# Designing a minibinder against dTDP-4-dehydrorhamnose reductase

The target was dTDP-4-dehydrorhamnose reductase, a bacterial enzyme that helps make the sugar rhamnose. Its site comprised an exposed strand, a neighboring helix and nearby loops. The 65-residue binder began with its first helix against the target's helix and loops, and its second strand paired with the target's strand.

Target sequence: MGGEQAVQTVDDACLIFRTAWVYTLRTSAGSLRQSGFVNKVLDWARQQETLRVVSDQVANPTWARMLAEITAQVLARGEEYIHERAGLYHLAGGGFASRFEWARLILELDPNRHEQMVKELLPAPTSDFPTPARRPLFSALNCDKFAATFGLRLSAWEAALRMAMDVLK

Starting binder: QAESPEEALREFLEDLKELLSGFPPFPSPTPWPAAYEVESDDDDDDDEFVFYFRLGNVYIRIEVV

Co-folded model of the target and the binder:
């Protein structure tokens, strides 16, 4: 009798949301112990006059709060609705950005711009920053299937970043 | 060292809990699960993170590329 597989639970209802470059600016507890790209850019800008940021990595900056809001709207439609729509979807911030473009807007929208030491933001290729872990150069996601199925989409990544920075004020 | 989406996904989960519990009425809100799992990409090609949780008979899986 031992060794029964739980294979049947996979058939019930599984929503898979593939996302990219998910970020947050604050924890629910108000802590600033965040190590993501947005916070690193803000920290680097206070430590250096020249920043070099990769410009050949492209994906969807995705604000975690907005991802949660859209997910909640789907889940609120109920278990049976979800069962009928089980599957894999792309769900990420609207539009695309290089890390360089993302960093530029982060610095522009920083509510504490006066603390920045950075005077120059320069693009650079990924090959200038060797790392043991490989990073894909193009990970941008098309979210049309999600939108057609649920009638929802996240805002453009720029608008979401503006909202996220406004919450910090 | 290596950047991880884990902190952002934990915040996502906390925000989701708040949204599902604190606001009226999704007309049939799925109950928040008693348990959830967070997985790293240890057994994968190193560029994906998997976050997984369950609400009743619905499984939610977030894959970060």
């Amino acid at each position: 009798m031992g060794g029964e597989q739980a294979v049947q639970t996979v058939d019930d209802a599984c929503l898979i949301f593939r996302t990219a470059w998910v970020y947050t600016l604050r924890t629910s507890a108000g802590s600033l112990r965040q190590s993501g790209f947005v916070n690193k850019v803000l920290d680097w800008a206070r430590q250096q006059e020249t920043l070099r940021v990769v410009s050949d990595q492209v994906a969807n900056p995705t604000w975690a709060r907005m991802l949660a809001e859209i997910t909640a709207q789907v889940l609120a439609r109920g278990e049976e609705y979800i069962h009928e729509r089980a599957g894999l979807y792309h769900l990420a911030g609207g539009g695309f950005a290089s890390r360089f473009e993302w960093a530029r807007l982060i610095l522009e929208l920083d509510p504490n711009r006066h603390e920045q030491m950075v005077k120059e933001l320069l693009p650079a290729p990924t090959s200038d920053f060797p790392t043991p872990a490989r990073r894909p150069l193009f990970s941008a996601l098309n979210c049309d299937k999600f939108a057609a199925t649920f009638g929802l989409r996240l805002s453009a990544w720029e608008a979401a970043l503006r909202m996220a920075m406004d919450v910090l004020k | 060292q290596a950047e991880s989406p884990e902190e952002a996904l934990r915040e996502f989960l906390e925000d989701l809990k708040e949204l599902l519990s604190g606001f009226p009425p999704f007309p049939s809100p799925t109950p928040w699960p008693a348990a959830y799992e967070v997985e790293s990409d240890d057994d994968d090609d190193d560029d994906e993170f998997v976050f997984y949780f369950r609400l009743g008979n619905v499984y939610i899986r977030i894959e970060v590329v």

All structures and binding outcomes here came from a prediction model, and none was measured. Each mutant was made from, and compared with, the best design so far, called the reference.

## The binder's helix and second strand

The first mutant had lysine in place of Ala8, serine in place of Asp15 and glutamate in place of Val58. It was far less likely to bind, by the model, which could not place it reliably. Ala8 had rested against the target's Val22, Tyr23 and Thr24, Asp15 had formed a salt bridge with its Arg65, and Val58 had touched its Glu79 and Ile82. Crowding, a lost charge pair or repulsion from Glu79 could each have contributed.

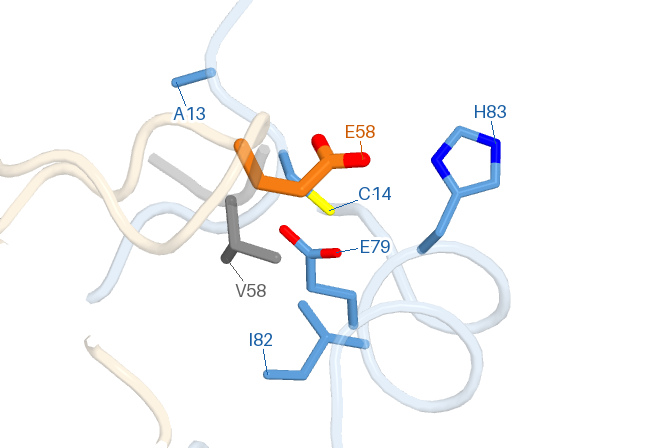
Glutamate in place of Val58 near the target's Glu79 and Ile82, with the old side chain gray, the new one orange and target residues blue. Throughout, dashed lines are the polar contacts of just the one model drawn; the text counts only contacts that most of the models share.

Leucine in place of Ala8, phenylalanine in place of Val58 and methionine in place of Arg61 were predicted to impair binding severely. Met61 kept the backbone pairing and Phe58 reached the target's Ala13 and Leu75, but Leu8 lost the target's Tyr23. The binder shifted and shed contacts elsewhere, suggesting that the added bulk fitted poorly.

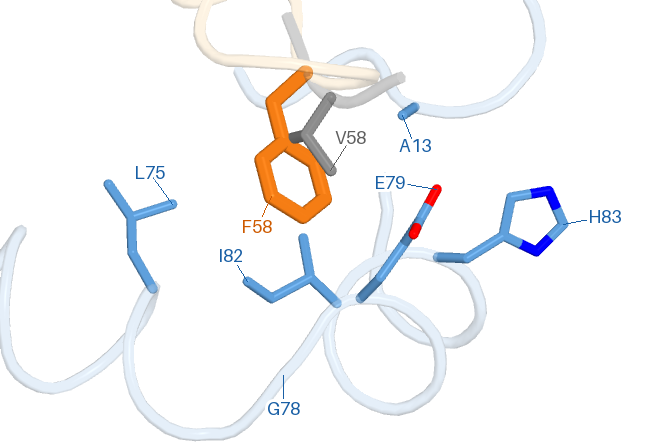
Phenylalanine in place of Val58, with the target's Ala13, Leu75, Glu79 and Ile82.

With methionine in place of Leu9, tyrosine in place of Leu16 and valine in place of Ile62, the next mutant scored far below the reference. No dependable pose emerged. Leu9 had touched the target's Val22, Leu16 its Thr71, Ala72 and Leu75, and Ile62 its Phe17, so these nonpolar contacts may have depended on side-chain shape.

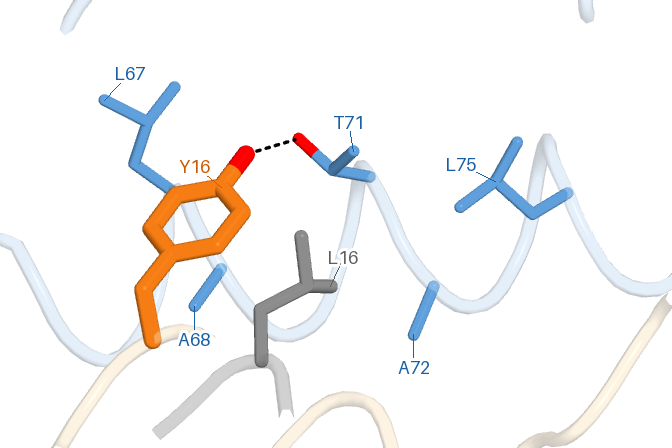
Tyrosine in place of Leu16, with the target's Thr71, Ala72 and Leu75.

Phenylalanine in place of Glu11, aspartate in place of Glu18 and proline in place of Val58 were expected to reduce affinity. Phe11 lay against the target's loop but could not reproduce Glu11's hydrogen bonds to the target's Ser28. The shorter Asp18 lost the salt bridge to the target's Arg65. Pro58, a poor strand former, traded the target's Glu79 and Ile82 for Ala13.

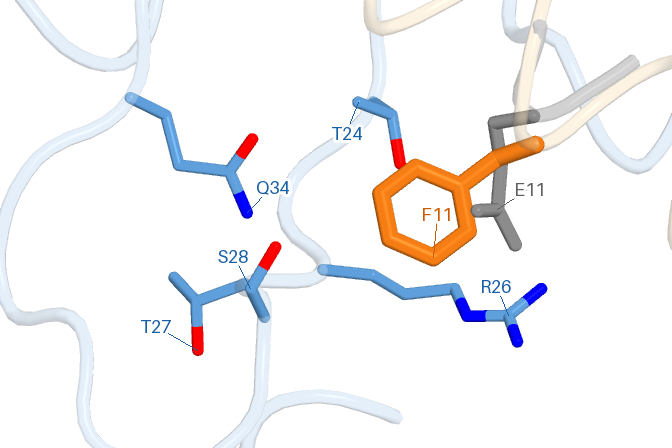
Phenylalanine in place of Glu11, with the target's Thr24, Arg26, Thr27 and Ser28.

A mutant with phenylalanine in place of Leu19, alanine in place of Ile62 and isoleucine in place of Val64 was much less likely to bind, by the model. Its position on the target was uncertain. Leu19 had nestled against the target's Arg65, Ala68, Glu69 and Ala72, where a ring may not have fitted. The other replacements removed bulk beside the target's Phe17 and added it beside Thr19 and Val22.

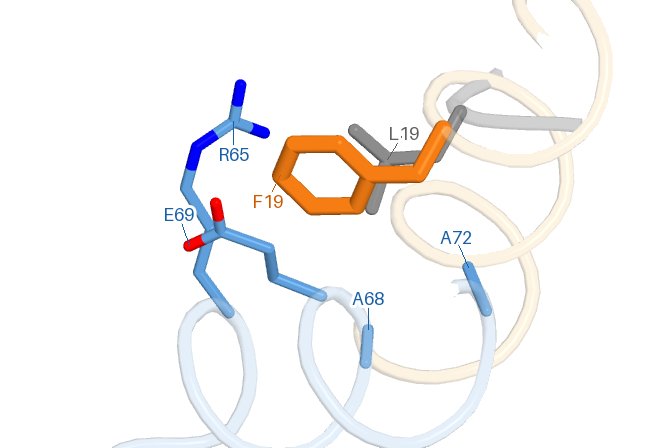
Phenylalanine in place of Leu19, with the target's Arg65, Ala68, Glu69 and Ala72.

## The binder's loops, first strand and helix face

Aspartate in place of the binder's Ser28 left predicted binding essentially unchanged. Neither side chain made lasting contact with the target, and a new contact between the binder's Phe23 and the target's Ala76 brought no evident benefit.

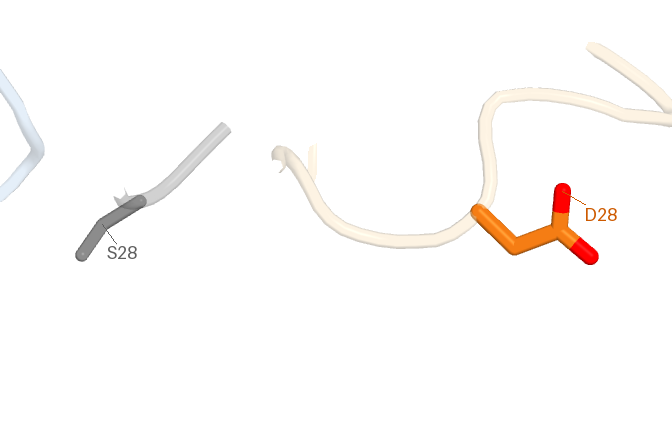
Aspartate in place of Ser28, with the old binder overlaid on the new pose and no target residue close enough to draw.

Alanine in place of both Glu11 and Phe12, with threonine in place of Asp47, scored below the reference. Phe12 had covered the target's Leu67, Ala68 and Thr71, whereas Ala12 reached only Ala64. Ala11 lost the hydrogen bonds to the target's Ser28, though its backbone bonded to Arg26, and loop position 47 lost a marginal contact. The binder shifted, plausibly because its helix had less to rest on.

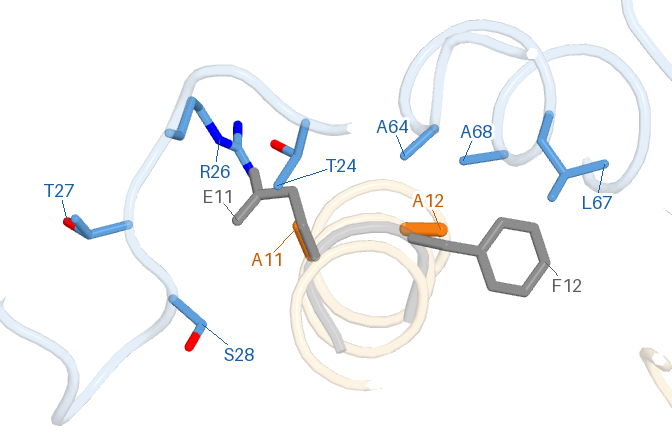
Alanine in place of Glu11 and Phe12, with the target's Thr24, Ser28, Ala64, Leu67 and Ala68.

Glutamine in place of Tyr52 was predicted to improve binding, and this mutant became the reference. Neither residue at this first-strand position held on to the target. The binder's Phe26 gained contact with the target's Glu79, but the contacts did not clearly explain the improvement.

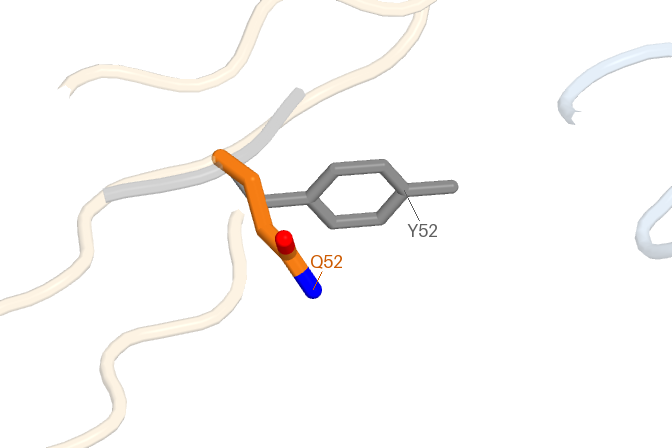
Glutamine in place of Tyr52, with no target residue close enough to draw.

## Around the target's Leu75 and Arg26

Aspartate in place of Ser40, lysine in place of Gly56 and isoleucine in place of Val58 scored level with the reference and were not kept. The two loop replacements made no lasting target contact. Ile58 added the target's Leu75 to valine's partners, while the binder's Phe26 lost Glu79, so the effects may have canceled.

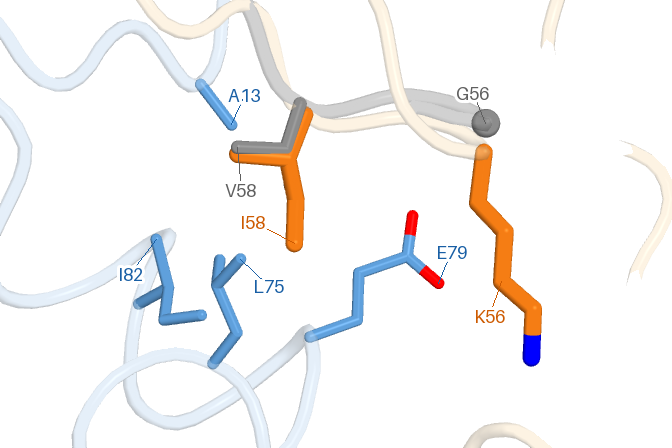
Isoleucine in place of Val58 and lysine in place of Gly56, with the target's Leu75, Glu79 and Ile82.

Tyrosine in place of Phe26 made little difference to predicted affinity. It gained a hydrogen bond to the backbone of the target's Leu75 and still lay against that residue, but no longer touched Glu79.

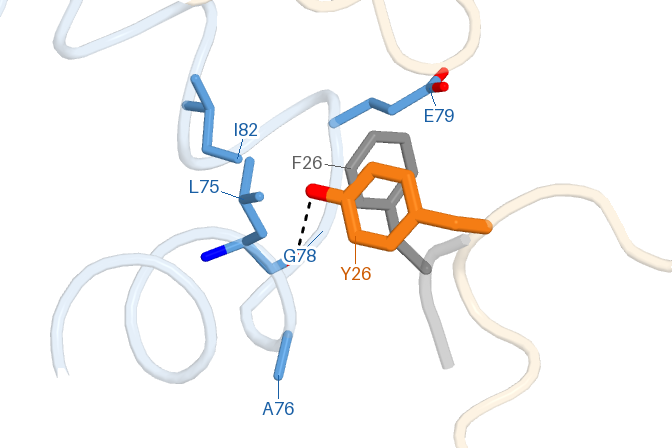
Tyrosine in place of Phe26, with the target's Leu75 and Glu79.

Aspartate in place of both Glu11 and Tyr36, with isoleucine in place of Val58, was expected to enhance affinity, and all were carried into a new reference. Glu11 had by then only leaned on the target's Thr24, whereas Asp11 hydrogen-bonded to it and formed a salt bridge with Arg26. The binder's Glu7 also paired with the target's Arg33. Ile58 again reached Leu75, and position 36 stayed clear of the target. Since Ile58 had appeared earlier without a gain, the new polar contacts were a plausible cause, though no replacement was tested alone.

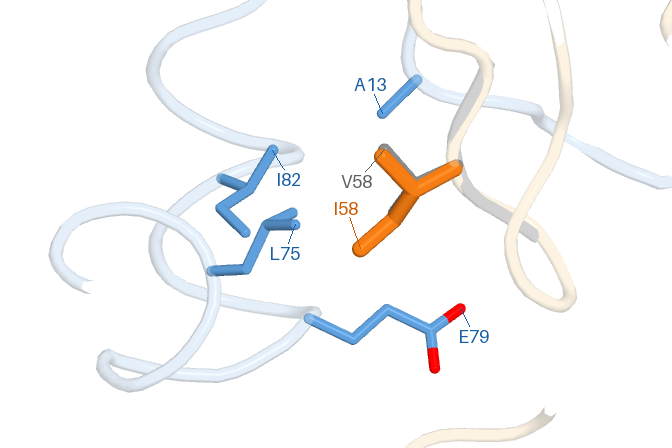
Isoleucine in place of Val58, with the target's Ala13, Leu75, Glu79 and Ile82.

Tyrosine in place of Phe26, tried on this reference, scored about the same as phenylalanine. The hydrogen bond to the target's Leu75 returned, now with a Glu79 contact, but the binder's Glu7 lost its salt bridge. An extra hydrogen bond may bring little when its partners must give up water to form it.

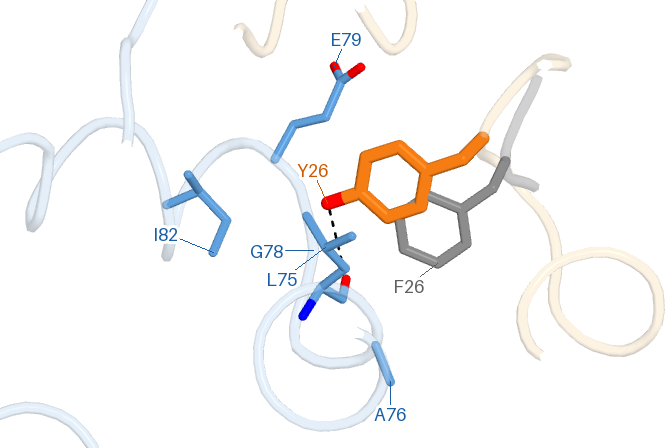
Tyrosine in place of Phe26, with the target's Leu75, Ala76 and Glu79.

## The strand pairing and the helix beside it

With aspartate in place of Gln1, lysine in place of Gly56 and leucine in place of Ile60, the mutant was less likely to bind, by the model. Position 1 stayed off the target and Lys56 only grazed its Glu79. Leu60 kept isoleucine's contact with the target's Leu15 and added Phe17, while the binder's Trp32 lost the target's Cys14.

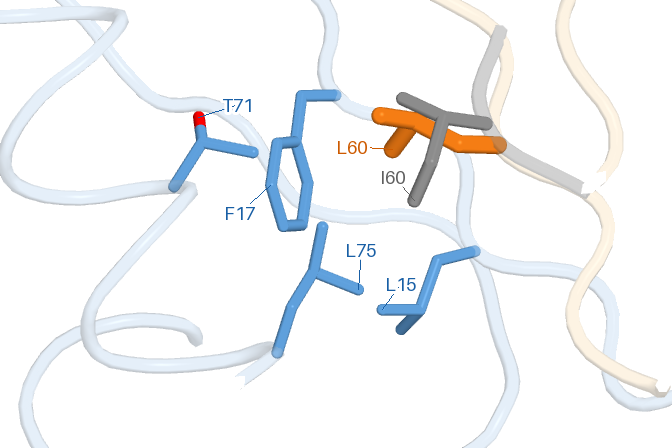
Leucine in place of Ile60, with the target's Leu15 and Phe17.

Predicted binding held steady with aspartate in place of Ser40, isoleucine in place of Glu48 and serine in place of Tyr59. Asp40 made no lasting contact, and Ile48 gave up a salt bridge to the target's Arg18. Ser59 lost the target's Cys14 but kept the backbone hydrogen bonds to Ala13 and Leu15, which probably mattered more. A new salt bridge from the binder's Arg54 to the target's Asp12 may have offset the losses.

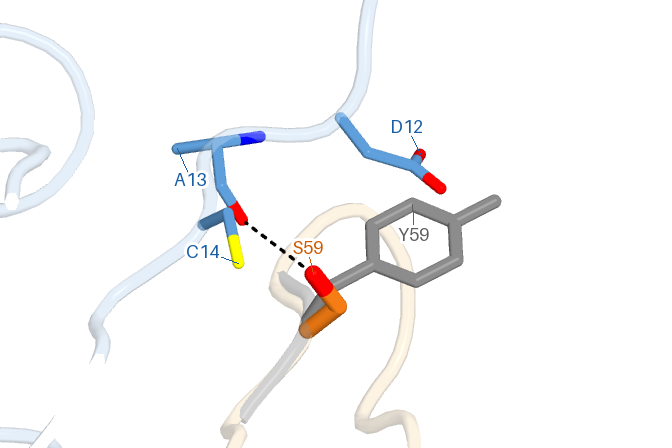
Serine in place of Tyr59, with the target's Asp12, Ala13 and Cys14.

Tyrosine in place of each of Glu7, Ala8 and Asp15 was expected to reduce affinity sharply. The rings touched the target, but position 7 lost its bonds to the target's Arg33 and Ser35, position 8 lost Tyr23, and position 15 lost its salt bridge to Arg65. The binder's Glu3 and Glu18 lost their salt bridges too. Aromatic packing apparently could not make up for these charge pairs.

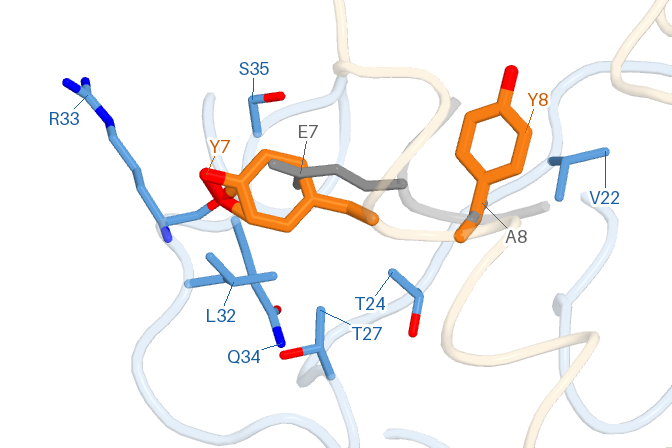
Tyrosine in place of Ala8 and Glu7, with the target's Val22, Thr24, Arg33 and Ser35.

Valine in place of Pro5, alanine in place of Phe12 and valine in place of Ile58 scored far below the reference. The model found no convincing pose. Pro5 had only brushed the target's Val22, and valine had served at position 58 in earlier references. Losing the Phe12 ring was therefore the likeliest cause, though it was never tested alone.

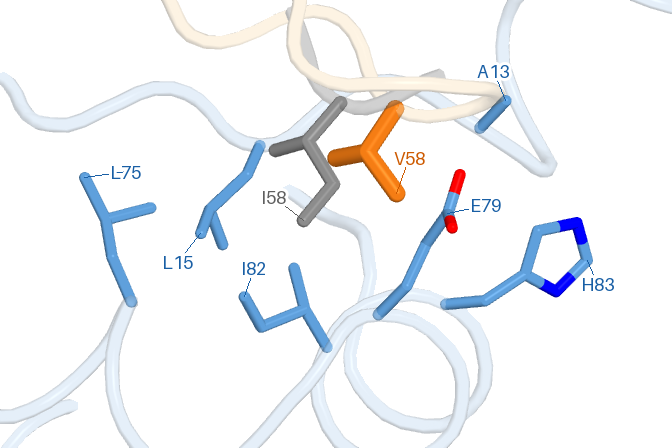
Valine in place of Ile58, with the target's Leu75, Glu79 and Ile82.

Leucine in place of Ile60, by itself, was predicted to impair binding. It again touched the target's Leu15 and Phe17, but the binder's Glu7 lost its salt bridge and Asn57 its hydrogen bond to the target's Glu79. Isoleucine branches close to the backbone and favors strands, which may explain why both Leu60 mutants fared worse despite the added contact.

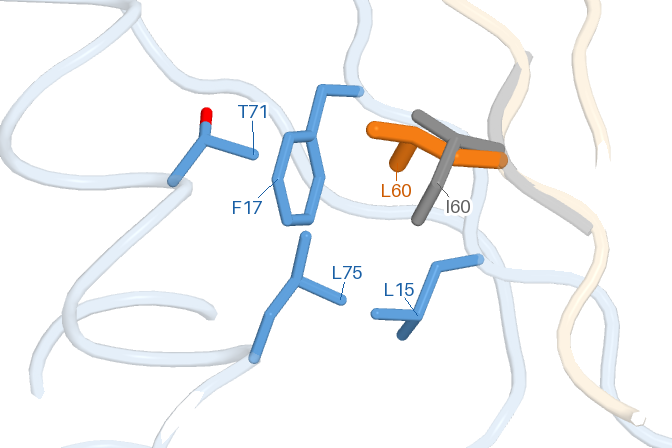
Leucine in place of Ile60, with the target's Leu15, Phe17, Thr71 and Leu75.

## The whole interface

The best design carried aspartate in place of Glu11 and Tyr36, glutamine in place of Tyr52 and isoleucine in place of Val58. It scored above the starting binder, with a confidently predicted interface.

Final binder: QAESPEEALRDFLEDLKELLSGFPPFPSPTPWPAADEVESDDDDDDDEFVFQFRLGNIYIRIEVV

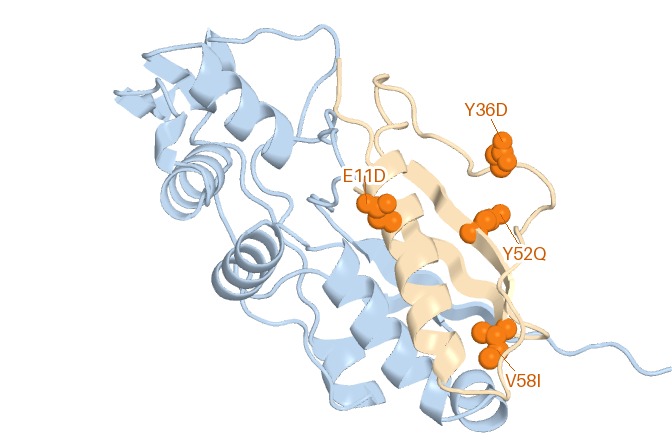
The final complex, with the target pale blue, the binder pale orange and side chains changed from the start as orange spheres.

The predictions favored a binder whose residues 59 to 65 paired by backbone hydrogen bonds with the target's strand from Ala13 to Thr19, with branched nonpolar side chains at binder positions 58, 60, 62 and 64. On the binder's helix, they favored a small residue at 8, and Phe12, Leu16 and Leu19 against the target's helix. Acidic side chains at binder positions 3, 7, 11, 15 and 18 met the target's arginines 99, 33, 26 and 65.

The changes to avoid were leucine at binder position 60 and, judging only from combined replacements, bulk at 8, 16 or 19, alanine at 12, loss of the helix's acidic groups, and glutamate, phenylalanine or proline at 58. Binder positions 26, 28, 40, 48 and 59 tolerated the replacements tried, and additional contacts alone did not reliably improve predicted binding.